# Designing an antibody against a Ramlibacter spore coat protein U domain

The target is a spore coat protein U domain-containing protein from Ramlibacter sp.

Target sequence: MELRARNCLQVIAVSLALTGGLAQAAGNSSMAVSAVVVSKSNCKFSSGTMALNFGNVDPASTVDATASTSTGFTCNGSAPMATFFISAGDGLYSTGPGARRMQHATVVTEFMAYSLSLSPSSATVPKGSAQTLTVTGTIQPFQFQNVRAGTYQDTVVITLTP

Starting antibody Fv, with the heavy chain (HC) and light chain (LC) each numbered sequentially: VH: QVQLLQSGAELVRPGASVTLSCKASGYVFTYHVLHWVKQTPVRGLDWIGAFAPISGRSASNQKVKGRAILTADKSSSTAYMELRSLTSEDSAVYYCTRDEDGIYPPVWGTGTTVTVSS VL: DVLMTQTPLSLPVSLGGQASISCRSSQSLRLSKGGYLLEWYLQKPGQSPKLLIYKGSNRFSGVPDRFSGSGSGTDFTLKISRVETEDLGVYYCFQSQYEPFTFGGGTKLEIK

Co-folded model of the target and the binder:
């Protein structure tokens, strides 16, 4: 019993060793987006939260930094088919519709722009059928290369509506 | 087009507090961070701190920690700096500035002169 | 705190001459792609400071091309290739890489 709980602590120690090596690289940044998922009426997500973690992003990279996460949901109702819509809010630090940014964890003045895509964003499916939402985040090179290194975070509300 | 209009000159006594205002126009107030900068003939320009209206977070120079309170009123697009426990060393011109994408302040306010005298 | 050392303190020039102002930081201001978080400002008498150069070498909108910024890591230079009367005033360098953000002490550009 007690030995199983200690395995979780060993996982933490392994994570610290990995971050120690990455901390020596100049300009590297760690980026994460959390999501609060909201279910309405006849539709329900299987989880109340999602996490989109880009990990460490090498500022010398010339390719997009991408991250993906998925969760299940179902929609019910009286009809044999259920229609749903899924939307993502603009996050905590947006500069307009769809203009999402993460804020630097310690530097008040620093933000990093990023984008999200949802798959699917709407559909009509048999009621009660198992569905999967995939959320994909993207940070383009010019977005992560022109900002201060460090940890960036945002929170987005994802709403499932019948 | 972007303007930062600052409040008028202040004459205050040592030990008192003063609140300086900075009215922003020409942009969406919550999209940019505002900074405060002090200027004296001896020390030149000194960064006081910054306030991000979108998050309500602030940072300040350790030299003024605990004395400088940075706030804003989003409905009036106005930033404020309250400076407490004034001494003659606080006599200066104070600027508010707006950053651009968190990197540099291209827009400067008109400045407010504060004179602390007994 | 990052110390910004600016030289000279006073720089007399002839109209039409060239000016060179130095700024040195106590820590590297390098961005990940070789840029750096260093700005140059000009303050004319009775006015607020105005941005000339951002991220070390980029001229701000409306700034004449006789102004140029250069440097690397900790050593930065502002050059003015042909000084005009509108260029007179006090020049400041500024770093925004590390809090607290810091200015250089200023260089007064004045007529010989």
């Amino acid at each position: 019993m007690e030995l199983r709980a200690r395995n979780c602590l060993q996982v933490i120690a392994v994570s610290l060793a990995l971050t120690g090596g990455l901390a020596q690289a100049a300009g590297n940044s760690s980026m994460a987006v959390s999501a609060v998922v909201v279910s309405k009426s006849n539709c329900k997500f299987s989880s109340g939260t999602m996490a989109l973690n880009f990990g460490n992003v090498d500022p010398a990279s010339t390719v997009d930094a991408t991250a993906s996460t998925s969760t299940g949901f179902t929609c019910n109702g009286s009809a044999p088919m259920a229609t749903f819509f899924i939307s993502a809010g603009d996050g905590l630090y947006s500069t307009g519709p769809g203009a999402r940014r993460m804020q630097h964890a310690t530097v008040v003045t620093e933000f990093m722009a990023y984008s999200l895509s949802l798959s699917p964003s709407s559909a009509t499916v048999p009621k009660g059928s198992a569905q999967t939402l995939t959320v994909t985040g993207t940070i383009q090179p010019f977005q992560f290369q022109n900002v201060r290194a460090g940890t960036y975070q945002d929170t987005v509300v994802i709403t499932l509506t019948p | 087009q972007v303007q930062l209009l600052q409040s008028g000159a202040e004459l205050v006594r040592p030990g008192a507090s003063v609140t300086l205002s900075c009215k922003a126009s020409g942009y969406v107030f919550t999209y940019h961070v505002l900074h405060w900068v002090k200027q004296t003939p001896v020390r030149g320009l000194d960064w006081i701190g910054a306030f991000a209206p979108i998050s309500g977070r602030s940072a300040s120079n350790q030299k003024v920690k605990g004395r400088a309170i940075l706030t804003a009123d989003k409905s009036s697009s106005t930033a404020y700096m309250e400076l407490r426990s004034l001494t003659s060393e606080d006599s200066a011109v104070y600027y508010c500035t707006r950053d651009e994408d968190g990197i540099y302040p291209p827009v400067w306010g008109t400045g407010t002169t504060v004179t602390v005298s007994s | 705190d990052v110390l910004m050392t600016q030289t000279p303190l006073s720089l007399p020039v002839s109209l039409g001459g060239q000016a060179s102002i130095s700024c040195r930081s106590s820590q590297s201001l390098r961005l990940s792609k070789g840029g750096y978080l260093l700005e140059w400002y000009l303050q004319k008498p009775g006015q607020s400071p105005k941005l000339l150069i951002y991220k070390g070498s980029n001229r701000f909108s409306g700034v004449p091309d006789r102004f140029s910024g250069s440097g690397s890591g900790t050593d930065f230079t502002l050059k003015i290739s042909r000084v005009e009367t509108e260029d007179l005033g006090v020049y400041y360098c500024f770093q925004s890489q590390y809090e607290p953000f810091t200015f250089g002490g200023g260089t007064k550009l004045e007529i010989k």

All structures and binding effects described here are calculated, not measured.

## CDR-H1, CDR-L3 and the loops around target T95 and T109

The first trial combines HC Y31N with LC F101Y, and predicted affinity rises. In CDR-H1, the original tyrosine rests against target T95 and hydrogen bonds to the backbone of T95 and G96. The smaller asparagine gives up the G96 bond but keeps both interactions with T95.

In CDR-L3, LC F101 only grazes target T109. Tyrosine adds a hydroxyl to the same ring and forms hydrogen bonds with target T109 and R148. Those bonds are a plausible source of the gain, although the two swaps are not tested separately. Both enter the baseline, the best design so far and the one on which the next trial builds.

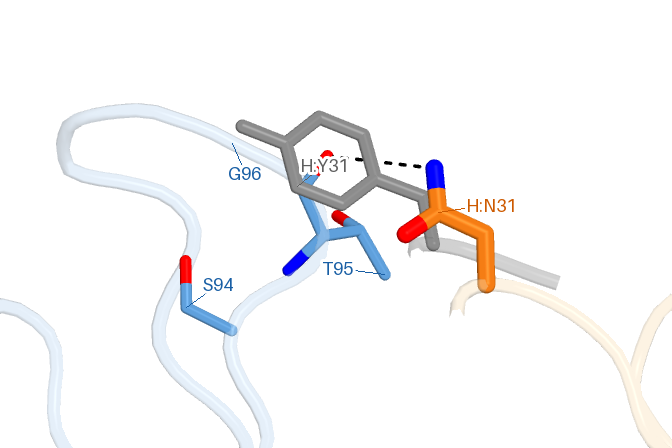
HC Y31N beside target S94, T95 and G96, with the old side chain in gray, the new one in orange and target residues in blue. These views use one predicted model apiece and draw its polar contacts as dashes; the text follows the consensus of the predictions, so the two can differ.

## The heavy chain and the strands carrying target Q103 and E110

Next comes HC A52S/Y104K, which is favored by the calculation. HC Y104, in CDR-H3, has no consistent partner on the target, whereas lysine forms a salt bridge with target E110. A long, flexible side chain with a positive tip is a natural match for that carboxylate.

The CDR-H2 swap is subtler. HC S52 brushes target Q103 and V108, as alanine does, and now F111 too. Elsewhere, LC Y101 loses its bond to target R148. The salt bridge is the likeliest explanation for the net gain, though serine may contribute, and both swaps are carried forward.

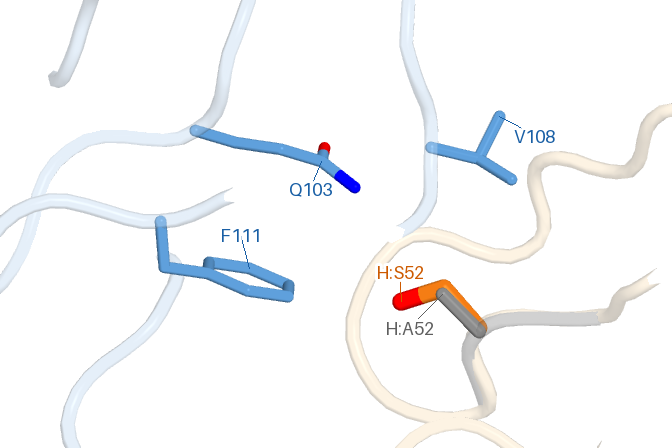
HC A52S with target Q103, V108 and F111.

## The light chain along target N146 to R148

With LC L31R/S32N in CDR-L1, computed binding stays about level. Leucine at LC 31 makes only glancing contact with target V147. Arginine lies against N146 and V147 and hydrogen bonds to the N146 backbone. Asparagine at LC 32 preserves the serine's contact with target P59 and adds one with G27.

The extra contacts bring no clear advantage, perhaps because polar groups must shed water to make them. The baseline stays as it is.

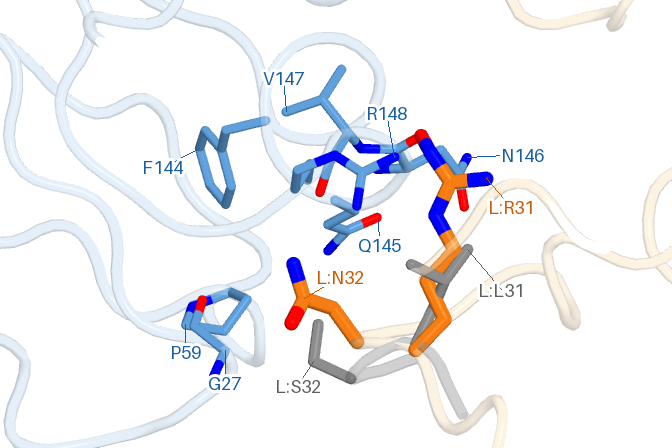
LC L31R/S32N near target G27, P59 and the stretch from F144 to R148.

LC S96Q/Q97E, in CDR-L3, is predicted to weaken binding. A glutamate near target R148 might seem attractive, but no salt bridge appears. Both positions hydrogen bond to R148 through their own backbone, before and after the swaps.

The antibody also settles differently, and LC S32 loses contact with target P59. The new side chains seem to disturb the fit without gaining a partner, and neither is kept.

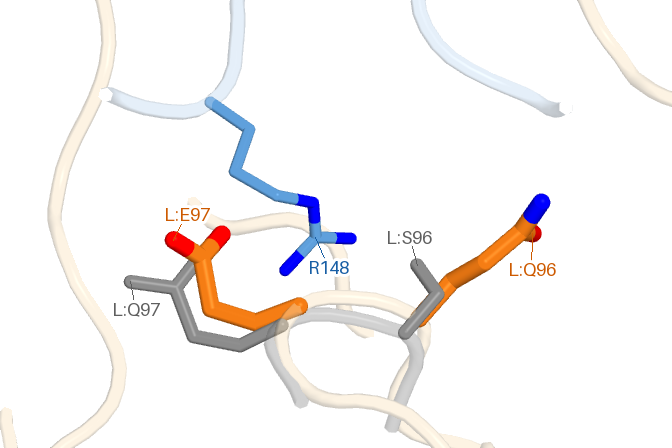
LC S96Q/Q97E beside target R148, with the old binder laid onto the new pose.

## The aromatic patch at target Y93 and F111

Pairing HC I54L with LC L31Y sends predicted affinity sharply down. In the baseline, HC I54 of CDR-H2 nestles against target L92, Y93 and F111, a hydrophobic patch, while LC L31 just reaches target V147.

The variant cannot be placed reliably on the target, so there are no new contacts to read. Leucine is as greasy as isoleucine but branches farther from the backbone, which could spoil a close fit. The bulky tyrosine in CDR-L1 could also be responsible. Both swaps are dropped.

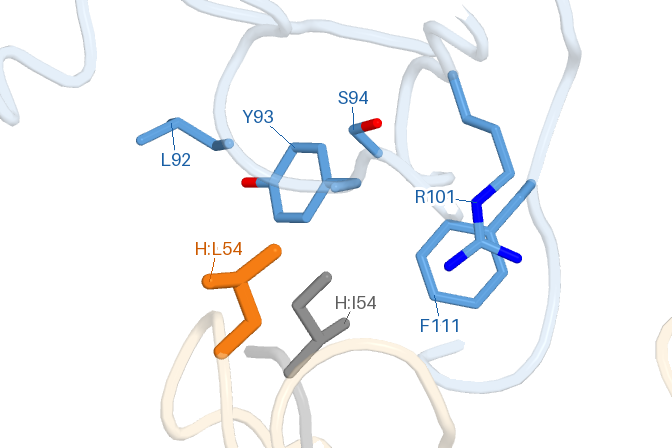
HC I54L with target L92, Y93, S94, R101 and F111.

## CDR-H3 near target T109

On its own, HC D99V is strongly disfavored by the calculation. The aspartate, at the base of CDR-H3, has only a faint contact with target T109, yet with valine the model finds no dependable binding arrangement.

That contact does not explain so large an effect. The carboxylate may help shape the loop or support neighboring antibody residues, which a nonpolar side chain could not do in the same way. Aspartate stays.

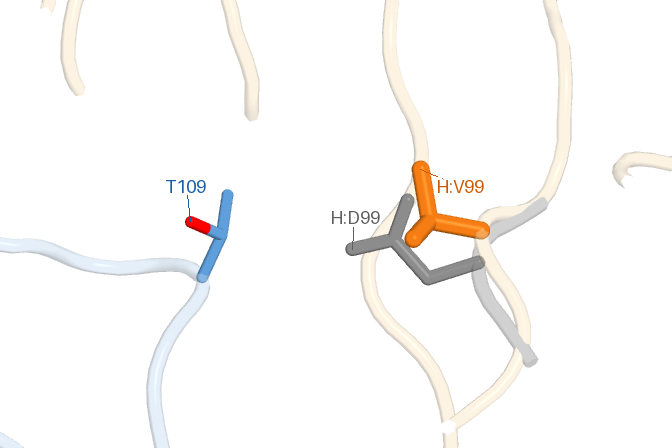
HC D99V next to target T109.

## CDR-L1 at target P59

Computed binding goes down with LC S32D/Y98F. Serine at LC 32 sits against target P59, whereas aspartate leaves it and only skims A26 and G27. LC K33 also loses contact with target Q145. In CDR-L3, removing the hydroxyl from LC Y98 trades a marginal contact with target A25 for an equally marginal one with R148.

Neutral serine and asparagine both keep the P59 contact, so a negative charge may be a poor neighbor for the proline ring. The phenylalanine's share is unknown, and the baseline is unchanged.

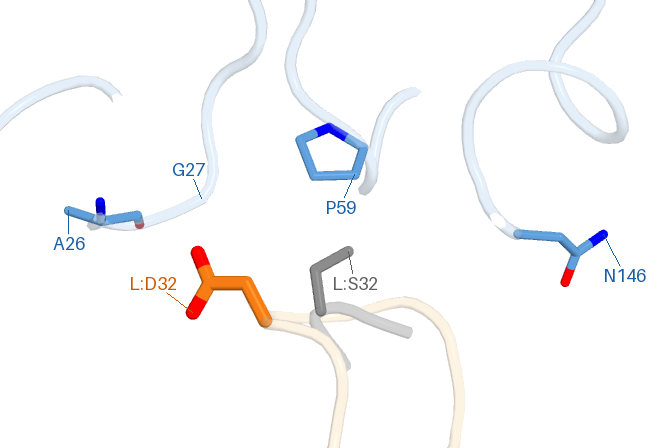
LC S32D among target A26, G27, P59 and N146.

## CDR-H1 and CDR-H2 at the aromatic patch

The trial of HC T30Y/I54F brings a steep fall in predicted affinity. HC T30 in CDR-H1 lies at the fringe of target R101, and HC I54 fits against target L92, Y93 and F111. With rings at both positions, no trustworthy complex emerges.

Phenylalanine can pair well with other aromatics, but it needs room and the right angle. Crowding at either position is a reasonable guess, and the pair is set aside.

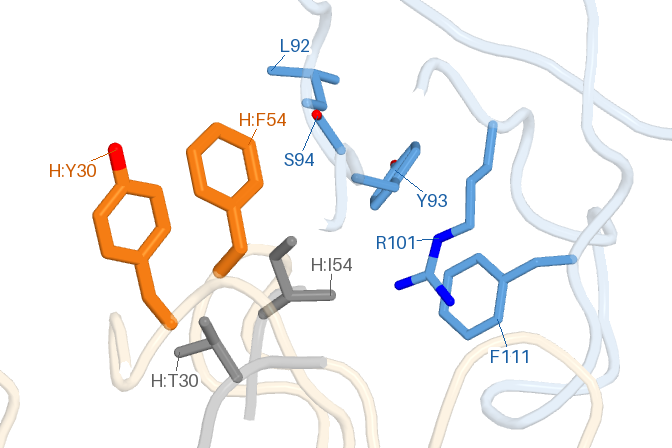
HC T30Y/I54F with target L92, Y93, S94, R101 and F111.

## CDR-L1 along target Q145 to R148

The single swap LC L37S is predicted to strengthen binding. Leucine leans on target R148, while serine makes no lasting contact with the target. The antibody repositions, however, and LC S32 gains hydrogen bonds with target N146, involving the backbone on each side.

Removing bulk may let CDR-L1 settle where it can make these polar interactions, so the benefit appears at a different residue from the one changed. LC S37 joins the baseline.

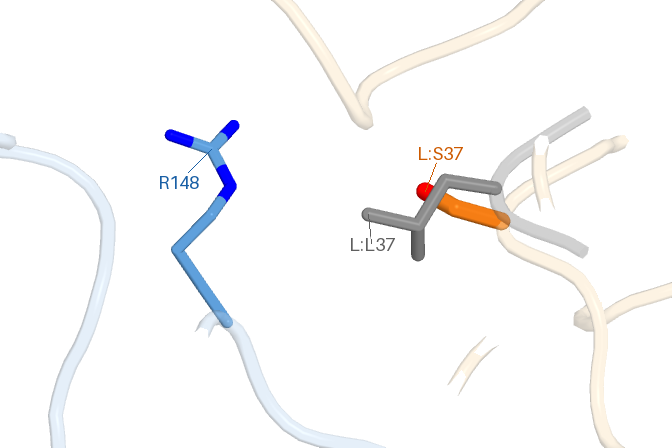
LC L37S beside target R148.

LC G35I follows, and computed binding goes up. Glycine's backbone hydrogen bonds to target N146, whereas isoleucine lays its side chain against Q145, and the docking adjusts again. LC S32 exchanges its N146 bonds for contact with target Q145 and a hydrogen bond to that residue's backbone. LC L31 comes to rest on target R148, while LC K33 loses Q145.

Glutamine and arginine both have nonpolar stems that an aliphatic side chain can cover, which may explain the gain. Replacing glycine could also stiffen the loop. The swap is retained.

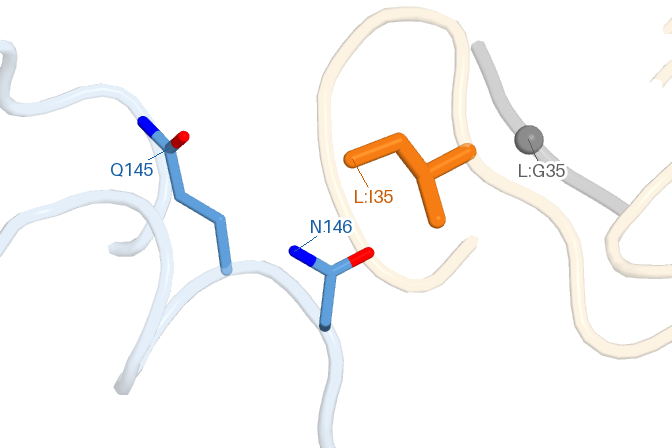
LC G35I with target Q145 and N146.

## CDR-L3 at target T109

The calculation strongly disfavors LC Y101N. In the baseline, this tyrosine both presses against target T109 and hydrogen bonds to it. With asparagine, the predicted complex becomes too uncertain to interpret.

Asparagine can form hydrogen bonds, but it is much shorter and has no ring. Since the starting phenylalanine also reaches T109, if only lightly, aromatic size and reach probably matter here. Tyrosine remains.

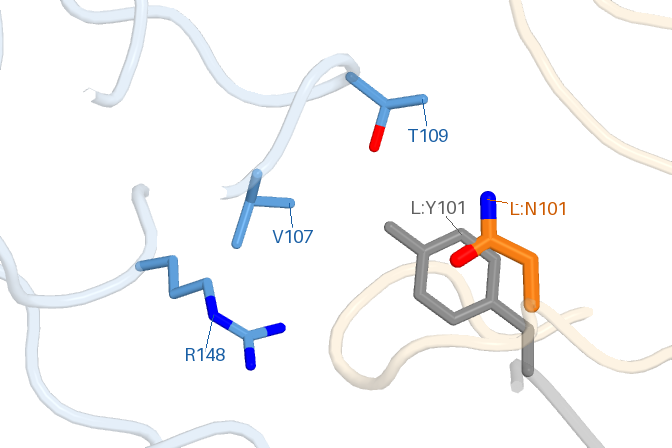
LC Y101N near target V107, T109 and R148.

## The surfaces around target V108 and R148

HC S52E/LC Y98E is predicted to weaken binding severely. HC S52 lightly touches target Q103, V108 and F111, and LC Y98 now grazes target R148. With two glutamates in their place, the model offers no credible docking.

At HC 52, a longer, charged side chain would face a partly nonpolar surface, which may be costly. At LC 98, the nearby arginine is evidently not enough to rescue the pair. The damage cannot be assigned to either swap, and both are discarded.

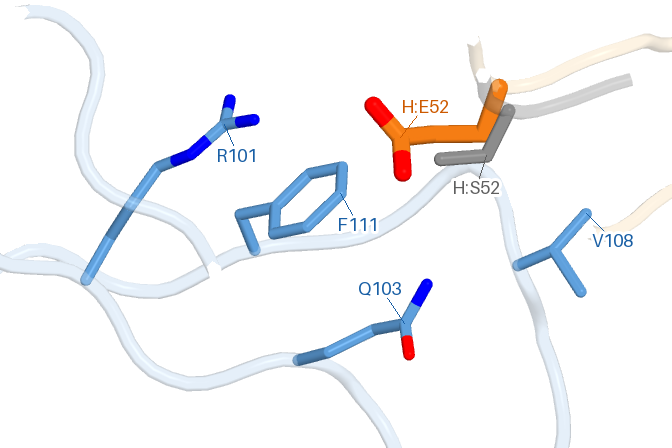
HC S52E with target R101, Q103, V108 and F111.

Predicted affinity falls a long way with LC S37L/Q97M, which restores the original leucine in CDR-L1 and puts methionine in CDR-L3. Unlike the serine, LC L37 reaches target R148, but only just. LC M97 keeps the glutamine's backbone hydrogen bond to R148.

LC L31 gains contact with target V147, and LC S96 gains a backbone bond to R148. Against that, HC K104 loses its salt bridge to target E110, HC V33 loses target F111, and LC S32 no longer lies against target Q145. Light-chain swaps can thus cost heavy-chain contacts. The result agrees with the earlier preference for serine at LC 37, though methionine may share the blame. The baseline holds.

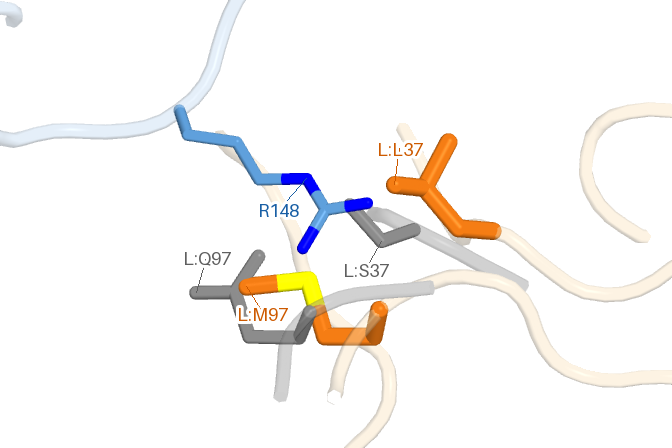
LC S37L/Q97M beside target R148.

## CDR-H2 from target Y93 to F111

With HC I54W/R57Y, computed binding drops steeply. In the baseline, HC I54 contacts target Y93 and F111. HC R57 stretches along target Q103 and V108, hydrogen bonding to Q103 and to the backbone of H104 and A105.

The variant has no well-defined placement on the target. Tyrosine cannot reproduce arginine's fan of hydrogen bond donors, and tryptophan may fit the patch poorly. Either could account for the loss, and neither is adopted.

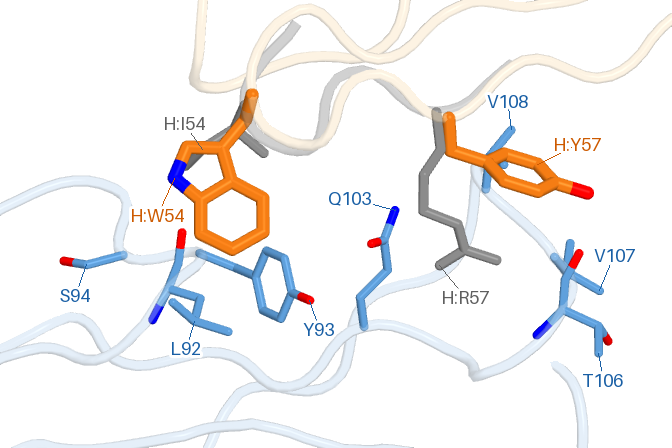
HC I54W/R57Y, laid onto the earlier design's pose, with target L92 to S94, Q103 and T106 to V108.

HC S52Q, tested alone, is heavily disfavored by the calculation. Where serine only brushes the surface, glutamine hydrogen bonds to target Q103 and the V108 backbone and lies against F111. HC H35 also gains contact with target T109, and LC I35 with target N146.

However, HC I54 loses target F111, and HC S55 loses its hydrogen bond to target Q103. Glutamine appears to take over its neighbors' partners at the expense of the loop's overall fit. Together with the glutamate trial, this suggests that HC 52 needs to be small, and serine stays.

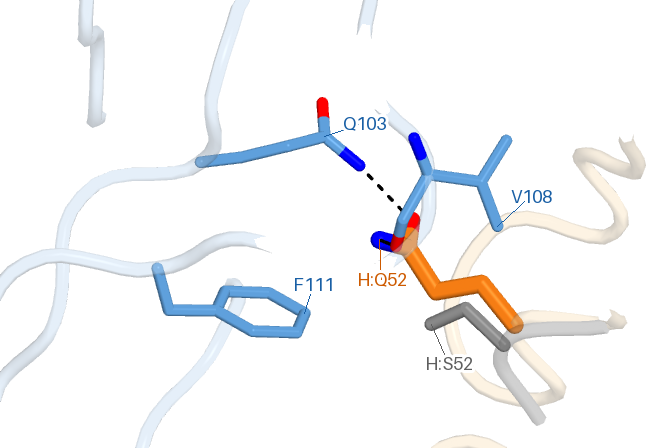
HC S52Q with target Q103, V108 and F111.

## What this target wants from a binder

The best design overall carries HC Y31N/A52S/Y104K and LC G35I/L37S/F101Y. Its predicted binding is far stronger than the starting antibody's, and its interface is modelled with confidence.

Final sequences: VH: QVQLLQSGAELVRPGASVTLSCKASGYVFTNHVLHWVKQTPVRGLDWIGAFSPISGRSASNQKVKGRAILTADKSSSTAYMELRSLTSEDSAVYYCTRDEDGIKPPVWGTGTTVTVSS VL: DVLMTQTPLSLPVSLGGQASISCRSSQSLRLSKGIYSLEWYLQKPGQSPKLLIYKGSNRFSGVPDRFSGSGSGTDFTLKISRVETEDLGVYYCFQSQYEPYTFGGGTKLEIK

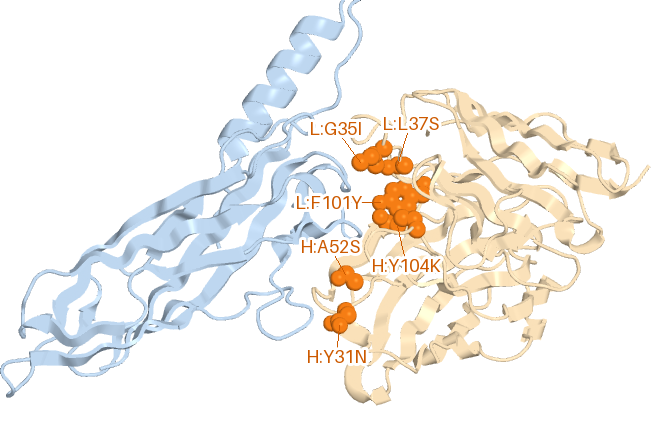
The whole final complex, with the target in pale blue, the binder in pale orange and the side chains that differ from the start as orange spheres.

On the heavy chain, the predictions favor a compact hydrophobic cover for target Y93 and F111, supplied by HC I54 with help from HC V33 and S55. They favor hydrogen bond donors for target Q103 and the H104 and A105 backbone, chiefly HC R57, and a positive charge at HC 104 opposite target E110. HC N31 provides a polar partner for the target T95 backbone. Although they hardly touch the target, HC 52 is best left small and HC 99 as aspartate.

On the light chain, the predictions favor tyrosine at LC 101, offering target T109 both a ring and a hydroxyl. Aliphatic LC I35 and L31 cover target Q145 and R148, while small, neutral LC S32 meets target P59 and the Q145 backbone. LC K55 bonds to the target N146 backbone, LC Q97 holds R148 through its own backbone, and a small residue at LC 37 appears to let these contacts settle.

The calculations argue against long side chains at HC 52, valine at HC 99 and giving up the ring at LC 101. They also disfavor every variant that replaces HC I54 or adds an acidic residue, although those swaps always come with a second change. Above all, they favor swaps that preserve the fit of both chains over swaps that gain local contacts by displacing others.